User: An arginine on a loop of the bacterial copper resistance protein CopC meets both chains of an antibody Fv.
The CopC target: MNTSNLLLKICSVTLLSGLLSIGNVSATDKPAIQFAPGKTSATVTGEIMGMDRDIYPIVAKAGQTMRVVAKNRYKLVLFHIQLPGAEGKYLPKAGEEDDANAWEGKLPVDGKYLIIVGAMRGKDSKYSLQVDIK
The starting Fv: VH: EVQLVQSGAEVKKPGSSVKVSCKASGGSVGNAIVSWVRQAPGQGLEWMGGIISNFGIINYAQKFQGRVTITADESTSTAYMELSSLRSEDTAVYYCAREGSSFDEDPTVSWGQGTLVTVSS VL: NFMLTQPHSVSESPGKTVTISCTRSSGNIGSDFVYWYQQRPGSAPTTVIYRDTNRPSGVPDRFSGSIDSSSNSASLTISGLKTEDEADYYCQSFDDSTDTEVFGGGTKLTVL

Co-folded model of the target and the binder:
């Protein structure tokens, strides 16, 4: 586990348990990522402020290959990819401790995955998120 | 309020190196984005590179890749920029700039006073 | 990679409003934050706008920043122009294709 991953986990726990009333921590549900007719790729954009999170649902099937890439200043924006119906369960190398800003892999189950976007240690950043399936 | 104080002016010969320091007071350098920007006489601002040292993130402008090294020492709240293989066209004022985070009271960009580096034979 | 283009110079009378443009040559101006710096002759730059629209403590509210996606540009607007506003102004934004910061060429503001 690298230092940035550990610090993010410690900071999140500390802020939630001791400092909830001080900072503005929120998660924003985003529209599901859908591809235009005939396309297998989509790009969405956003902005992370502080400890906020953007949550993008995407429906996919077992056996598909998904690729997710976040682009941002100084690679400060990272993501987790949560399995369908399983809060706290993440795709391999796309969990809370992995500090992923790029991910590619075969999907294990059908359903609605959540791509959860945030920034390291409350840094503010704009980002683009490109998602490809198949 | 974060203050940035840079090391003093330097006169260098071509082919040598210079290392400029940038000391922050009132804030850390390790969690901040610290950038180095130079300005040749009568010219605009030119970005050289930037660092977030606690995350191990360093970016350099392509023009300076291989000649510039940017580092930081959190224990002394000091960032450094070293430029090697100096040429006369490297004569410029060198600035550091620090951008804080949303956890800072004022997350603006603070600028150092500048360091004149003169490269002459 | 992209360039940020600013007018070389602008001028206006005290008390009036001036707008300095910063046009991004490719990609989207909204892809990363835009910063604005003021530099008086012989002095270090100072920040007048950070992260598109925010004013640092001590910068008067007559300075404002904006983003216009349709023209692919950022703007610095200075209302109630004062003689002390005479300076060079630079915009800056990040290029995520090269992982570099890009500065505009600068605009000399003259207050007549």
């Amino acid at each position: 586990m690298n230092t940035s991953n550990l610090l993010l986990k410690i900071c999140s726990v500390t802020l939630l348990s001791g400092l909830l009333s001080i900072g503005n921590v929120s998660a924003t549900d985003k529209p599901a990522i859908q591809f235009a007719p005939g396309k297998t790729s989509a790009t969405v954009t956003g902005e992370i402020m502080g400890m906020d999170r953007d949550i993008y649902p995407i429906v996919a099937k077992a056996g598909q290959t998904m690729r997710v890439v976040a682009k941002n200043r100084y690679k400060l924006v990272l993501f987790h990819i949560q399995l369908p119906g399983a809060e706290g369960k993440y795709l391999p190398k796309a969990g809370e401790e992995d500090d992923a800003n790029a991910w590619e892999g075969k999907l294990p189950v059908d359903g609605k995955y959540l791509i959860i976007v945030g920034a390291m240690r409350g840094k503010d950043s704009k980002y683009s998120l490109q998602v490809d399936i198949k | 309020e974060v203050q940035l104080v840079q090391s003093g002016a330097e006169v260098k010969k071509p082919g040598s190196s210079v290392k400029v320091s940038c000391k922050a007071s009132g804030g850390s350098v390790g969690n901040a984005i610290v950038s180095w920007v130079r300005q040749a006489p009568g010219q605009g601002l030119e970005w050289m590179g930037g660092i977030i040292s606690n995350f191990g993130i360093i970016n350099y402008a392509q023009k300076f890749q291989g000649r510039v090294t940017i580092t930081a020492d959190e224990s002394t709240s000091t960032a450094y920029m070293e430029l090697s293989s100096l040429r006369s066209e490297d004569t410029a004022v060198y600035y550091c700039a620090r951008e804080g985070s949303s956890f800072d009271e004022d997350p603006t960009v603070s600028w150092g006073q500048g360091t004149l580096v003169t490269v002459s034979s | 990679n992209f360039m940020l283009t600013q007018p070389h110079s602008v001028s206006e009378s005290p008390g009036k409003t001036v707008t300095i443009s910063c046009t991004r040559s490719s990609g989207n101006i909204g892809s990363d934050f835009v910063y604005w710096y003021q530099q008086r002759p012989g002095s270090a730059p100072t920040t007048v706008i950070y992260r598109d629209t925010n004013r640092p403590s001590g910068v008067p509210d007559r300075f404002s920043g904006s983003i216009d996606s349709s023209s692919n540009s950022a703007s610095l607007t200075i209302s109630g122009l004062k003689t002390e506003d005479e300076a060079d102004y630079y915009c800056q934004s990040f290029d995520d294709s090269t992982d570099t910061e890009v500065f505009g060429g600068g605009t000399k503001l003259t207050v007549l």
What surrounds that arginine?

Model: Target Arg73 forms salt bridges with heavy-chain Glu99 and light-chain Glu101, and lies against light-chain Tyr35 and Phe94. Numbering is sequential along each chain, not by an antibody scheme. Every structure and every gain, loss or tie here is computed, not measured. Each step is compared with the template, the best design so far.

User: What comes of light-chain G30E with F94D?

Model: The glycine's backbone hydrogen-bonds to target Lys126, and the phenylalanine rests against target Arg73. The pair ranks worse and is dropped. No reliable pose emerges, so contacts cannot explain why.

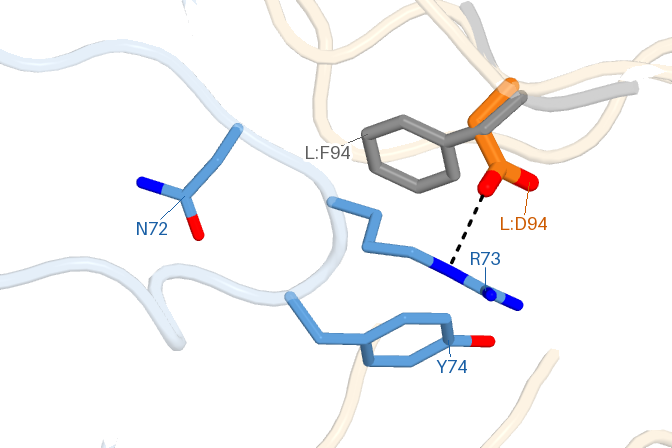
Light-chain F94D near target Asn72, Arg73 and Tyr74, with the old side chain gray, the new one orange and target residues blue. These views use one predicted model apiece and draw its polar contacts as dashes; the text goes by what most predictions agree on, which may be fewer bonds.

User: And heavy-chain G100R with light-chain Y35F?

Model: The glycine has no lasting target contact, while the tyrosine touches and hydrogen-bonds to target Arg73. This ranks about the same, so the template stays. Lacking the hydroxyl, phenylalanine only grazes Arg73, but a new hydrogen bond between light-chain Glu101 and target Tyr74 may compensate.

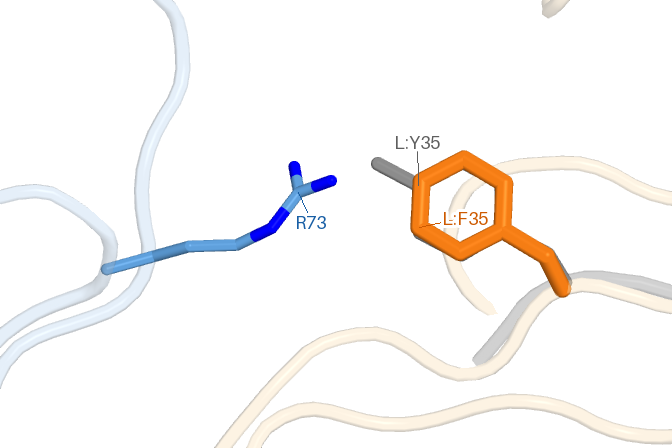
Light-chain Y35F beside target Arg73.

User: What about light-chain F33Y?

Model: This CDR-L1 phenylalanine lies across target Glu47, Asp124, Ser125 and Lys126. Tyrosine ranks better and enters the template. It keeps those contacts and adds a hydrogen bond to Glu47, so this polar patch probably suits a ring with a hydroxyl.

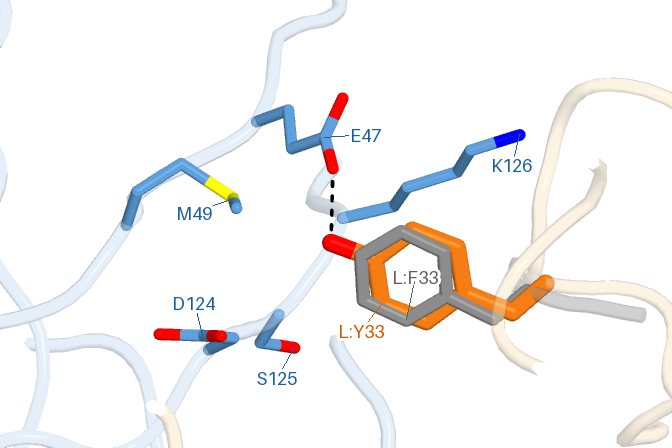
Light-chain F33Y among target Glu47, Asp124, Ser125 and Lys126.

User: How does heavy-chain G100Q with light-chain F94E fare?

Model: The glycine has no regular partner, and the phenylalanine contacts target Arg73 and Tyr74. The variant ranks far worse and yields no trustworthy pose. Both acidic replacements of light-chain Phe94 accompany losses, hinting that its ring matters, though neither is tested alone.

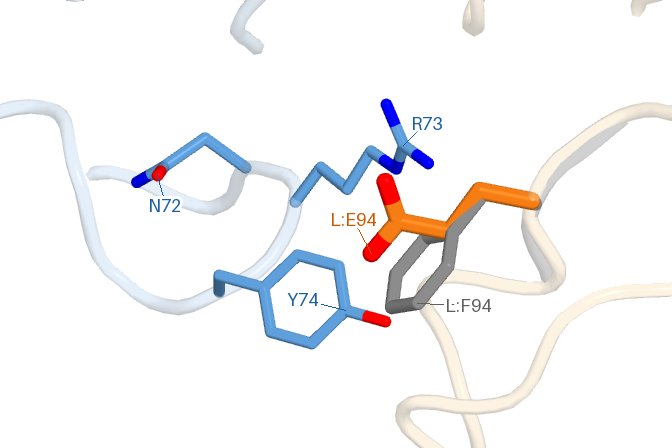
Light-chain F94E overlaid on the template's pose, near target Asn72, Arg73 and Tyr74.

User: What of light-chain S97G with E101D?

Model: In CDR-L3, the serine makes no persistent contact and the glutamate pairs with target Arg73. The ranking is essentially unchanged, and neither substitution is kept. Aspartate preserves the salt bridge, so a shorter acid apparently suffices.

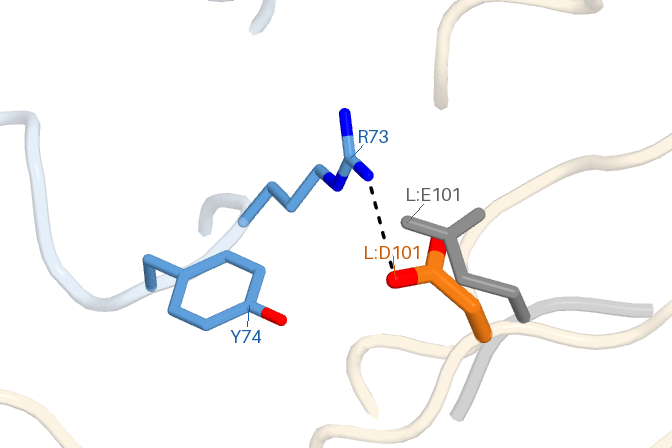
Light-chain E101D beside target Arg73 and Tyr74.

User: And heavy-chain E99W?

Model: This CDR-H3 glutamate makes the other salt bridge to target Arg73. Tryptophan ranks worse. It leans against the arginine while nearby hydrogen bonds rearrange, but packing seems a poor trade for a complementary charge.

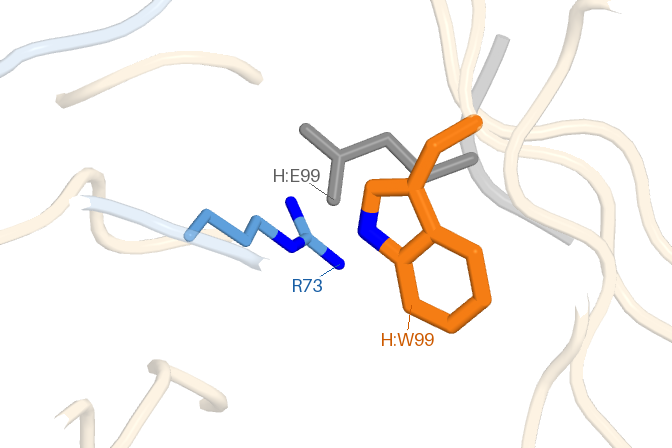
Heavy-chain E99W beside target Arg73.

User: What happens with heavy-chain S101L and S102G?

Model: The first serine touches target Lys123, and the second hydrogen-bonds to the backbone of target Gly122. Together the substitutions rank far better, and both join the template. Leucine nestles against target Leu76 and Arg121, while glycine makes a backbone-to-backbone hydrogen bond with Arg121.

Target Lys123 leaves heavy-chain Asn31 and Phe55, gaining a salt bridge with heavy-chain Glu99 and a hydrogen bond to the backbone of heavy-chain Gly100. Added nonpolar surface and glycine's flexibility may seat the loop better, but their shares cannot be separated.

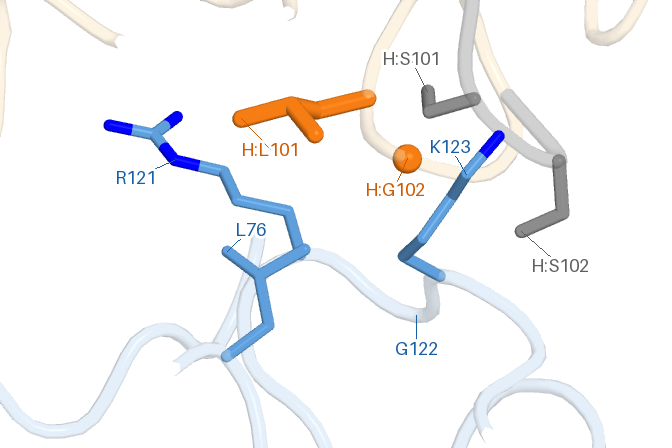
Heavy-chain S101L and S102G near target Leu76, Arg121, Gly122 and Lys123, with the old binder overlaid on the new pose.

User: How about heavy-chain P107Y with light-chain Y33K?

Model: The proline brushes target Lys123, and the tyrosine covers the patch around target Glu47. This step ranks far worse, with no dependable pose. Losing the light-chain ring could be responsible, as could bulk in place of proline.

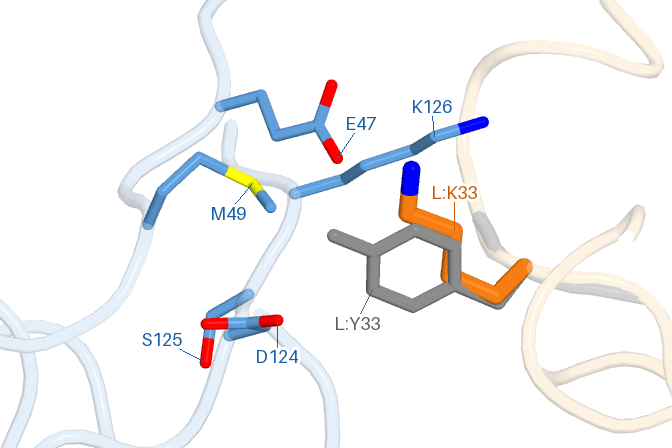
Light-chain Y33K overlaid on the template's pose, near target Glu47, Asp124 and Lys126.

User: And heavy-chain G50L with light-chain G30W?

Model: The heavy-chain glycine skims target Tyr74, and the light-chain one bonds to target Lys126 through its backbone. The result ranks far worse. Tryptophan keeps that bond and contacts target Thr45, Gly46 and Lys126. Leucine reaches Tyr74, but heavy-chain Ile57 and Asn59 lose it, and heavy-chain Ile52 loses target Leu76. Crowding in CDR-H2 is plausible, though either substitution could be at fault.

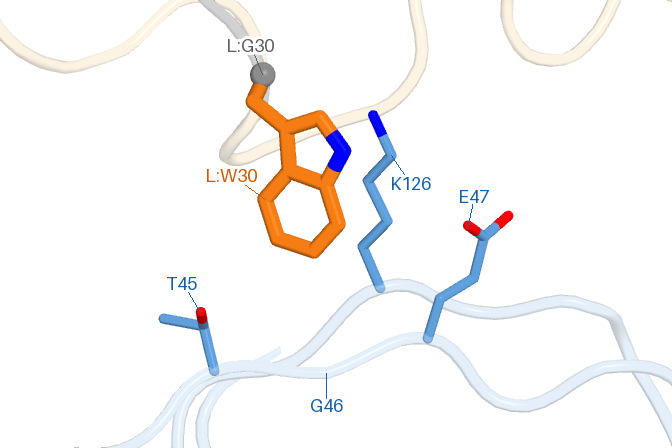
Light-chain G30W near target Thr45, Gly46, Glu47 and Lys126.

User: What do heavy-chain L101S and light-chain Y33G do?

Model: The leucine sits against target Leu76 and Arg121, and the tyrosine spans target Glu47 and Asp124 through Lys126. Without them the design ranks far worse. The pose shifts, serine and glycine only graze target Lys123 and Lys126 respectively, and the backbone bonds to Arg121 and Lys126 disappear. Stripping packing from two loops at once probably unseats the Fv.

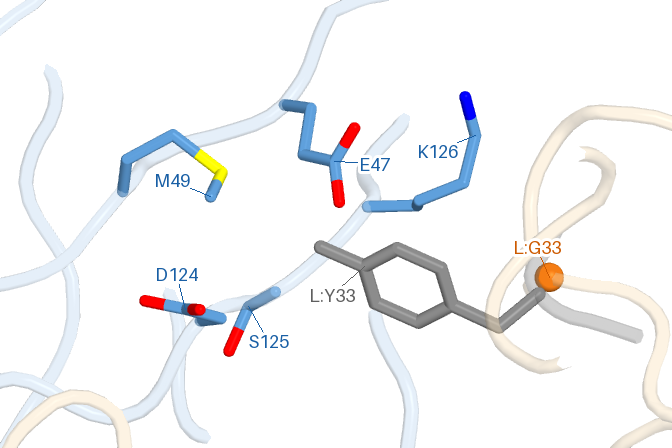
Light-chain Y33G near target Glu47, Asp124, Ser125 and Lys126.

User: What about heavy-chain F55L?

Model: This CDR-H2 ring touches target Leu76, Met120 and Arg121. Leucine ranks about level, so the template keeps phenylalanine. Of those contacts only Met120 remains, but heavy-chain Asn31 gains a hydrogen bond to Arg121, perhaps offsetting the loss.

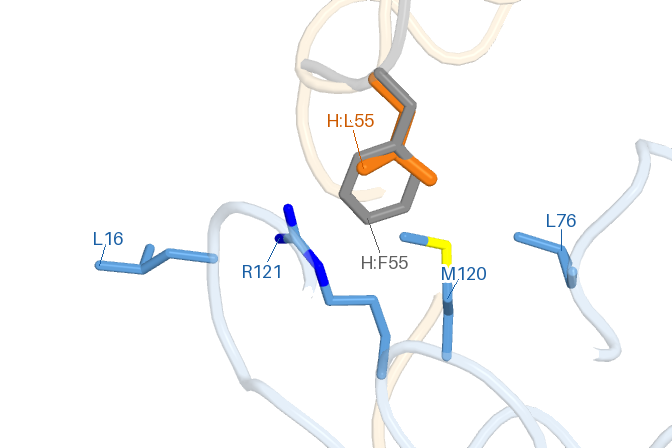
Heavy-chain F55L near target Leu76, Met120 and Arg121, with the old binder overlaid on the new pose.

User: And heavy-chain F55L together with P107D?

Model: The phenylalanine has those same partners, and the proline scarcely reaches target Lys123. This combination ranks better and becomes the template. Leucine behaves as before, while aspartate forms a salt bridge with Lys123. Since F55L alone is neutral, that charge pair likely supplies the gain.

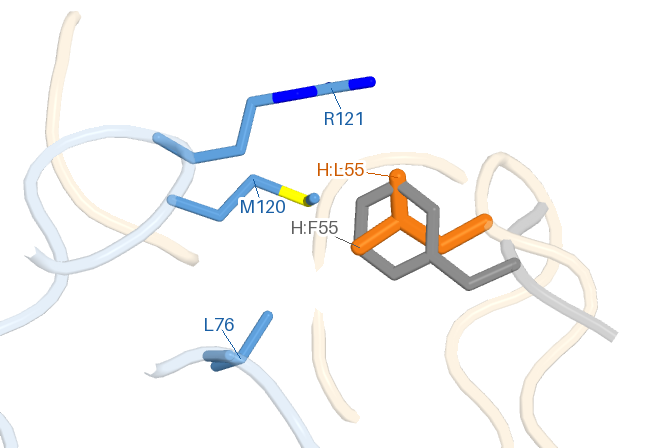
Heavy-chain F55L beside target Leu76, Met120 and Arg121.

User: How does heavy-chain F103L with light-chain S31D compare?

Model: The phenylalanine rests on target Ser21, Met51, Arg121 and Gly122, and the serine brushes target Lys126. The rank hardly moves, and the template stands. Both new side chains make only glancing contact, so the ring may matter less than its packing suggests.

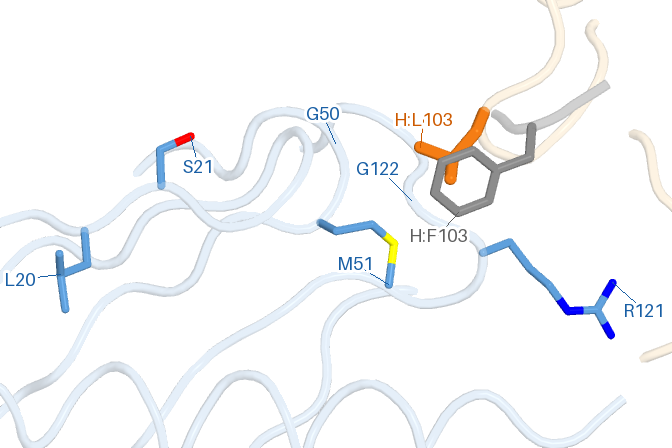
Heavy-chain F103L near target Ser21, Met51, Arg121 and Gly122.

User: What of heavy-chain G102P with F103G?

Model: The glycine holds the backbone bond to target Arg121, next to that same phenylalanine. This pair ranks worse. Proline touches target Gly122 and Lys123 but has no amide hydrogen to donate, and the new glycine hardly reaches Arg121. The lost bond, the lost packing or both may account for it.

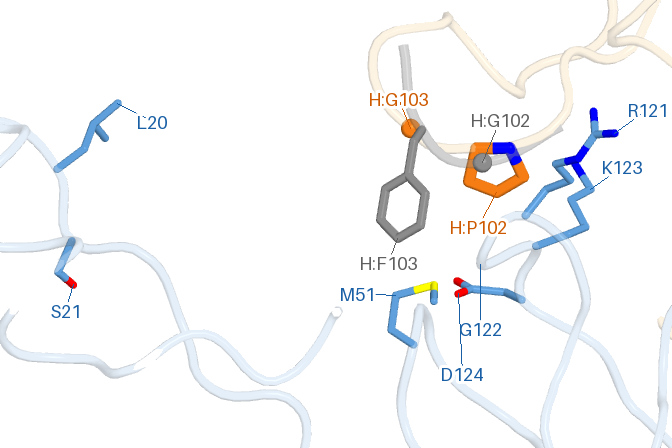
Heavy-chain G102P and F103G near target Met51, Arg121, Gly122 and Lys123.

User: And heavy-chain L101H with light-chain E101K?

Model: The leucine now lies along target Arg121 and Lys123, and the glutamate pairs with target Arg73. The variant ranks far worse, and its pose is uncertain. Repulsion between the new lysine and Arg73 is plausible, but histidine may contribute.

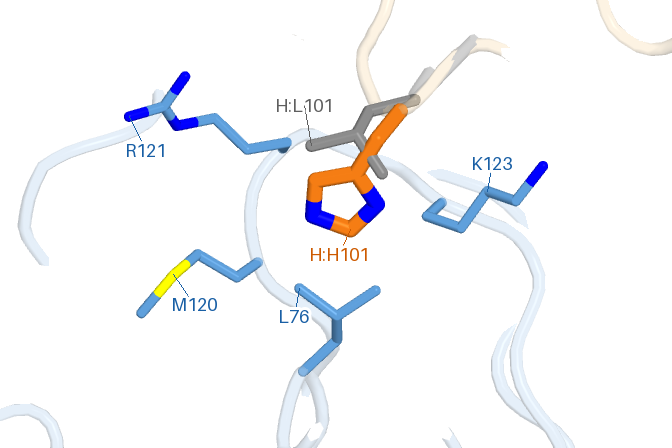
Heavy-chain L101H overlaid on the template's pose, near target Leu76, Met120, Arg121 and Lys123.

User: What does light-chain E101Y do?

Model: It replaces that same acidic partner of target Arg73, and it ranks worse. Tyrosine hydrogen-bonds to Arg73 and lies against it and target Tyr74, while light-chain Tyr35 loses its packing on the arginine. Again, a neutral ring seems unable to replace the salt bridge.

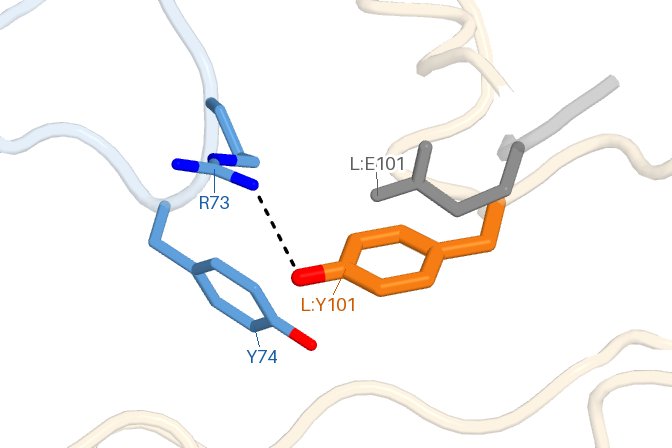
Light-chain E101Y beside target Arg73 and Tyr74.

User: Which design ranks best overall?

Model: The one carrying light-chain F33Y and heavy-chain F55L, S101L, S102G and P107D. It ranks far better than the start, with a confidently predicted interface.
Its sequence: VH: EVQLVQSGAEVKKPGSSVKVSCKASGGSVGNAIVSWVRQAPGQGLEWMGGIISNLGIINYAQKFQGRVTITADESTSTAYMELSSLRSEDTAVYYCAREGLGFDEDDTVSWGQGTLVTVSS VL: NFMLTQPHSVSESPGKTVTISCTRSSGNIGSDYVYWYQQRPGSAPTTVIYRDTNRPSGVPDRFSGSIDSSSNSASLTISGLKTEDEADYYCQSFDDSTDTEVFGGGTKLTVL

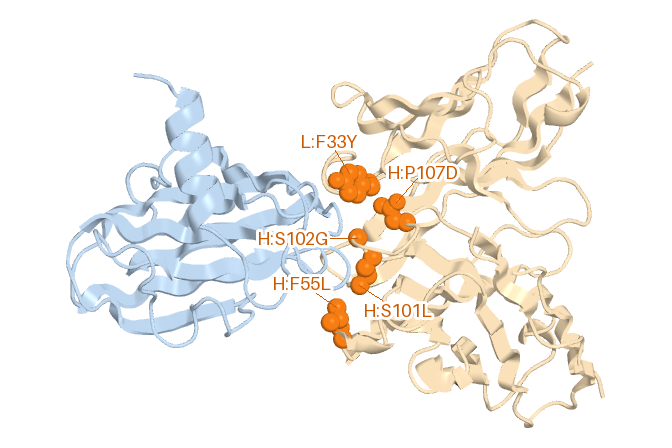
The final complex, with the target pale blue, the binder pale orange and side chains that differ from the start as orange spheres.

User: So what does this target want from a binder?

Model: The predictions favor acids facing its basic residues: heavy-chain Glu99 and light-chain Glu101 (or aspartate) at target Arg73, and heavy-chain Asp107 at target Lys123. They favor light-chain Tyr33 for packing and a hydrogen bond at target Glu47, and heavy-chain Leu101 with Gly102 as a nonpolar, flexible pair along target Arg121. Heavy-chain positions 55 and 103 appear to accept leucine or phenylalanine.

They disfavor aromatic replacements for the acids around target Arg73. Less certainly, since the evidence comes from paired substitutions, they disfavor removing the rings at light-chain 33 and 94, adding bulk at heavy-chain 50 beside target Tyr74, and placing proline at heavy-chain 102.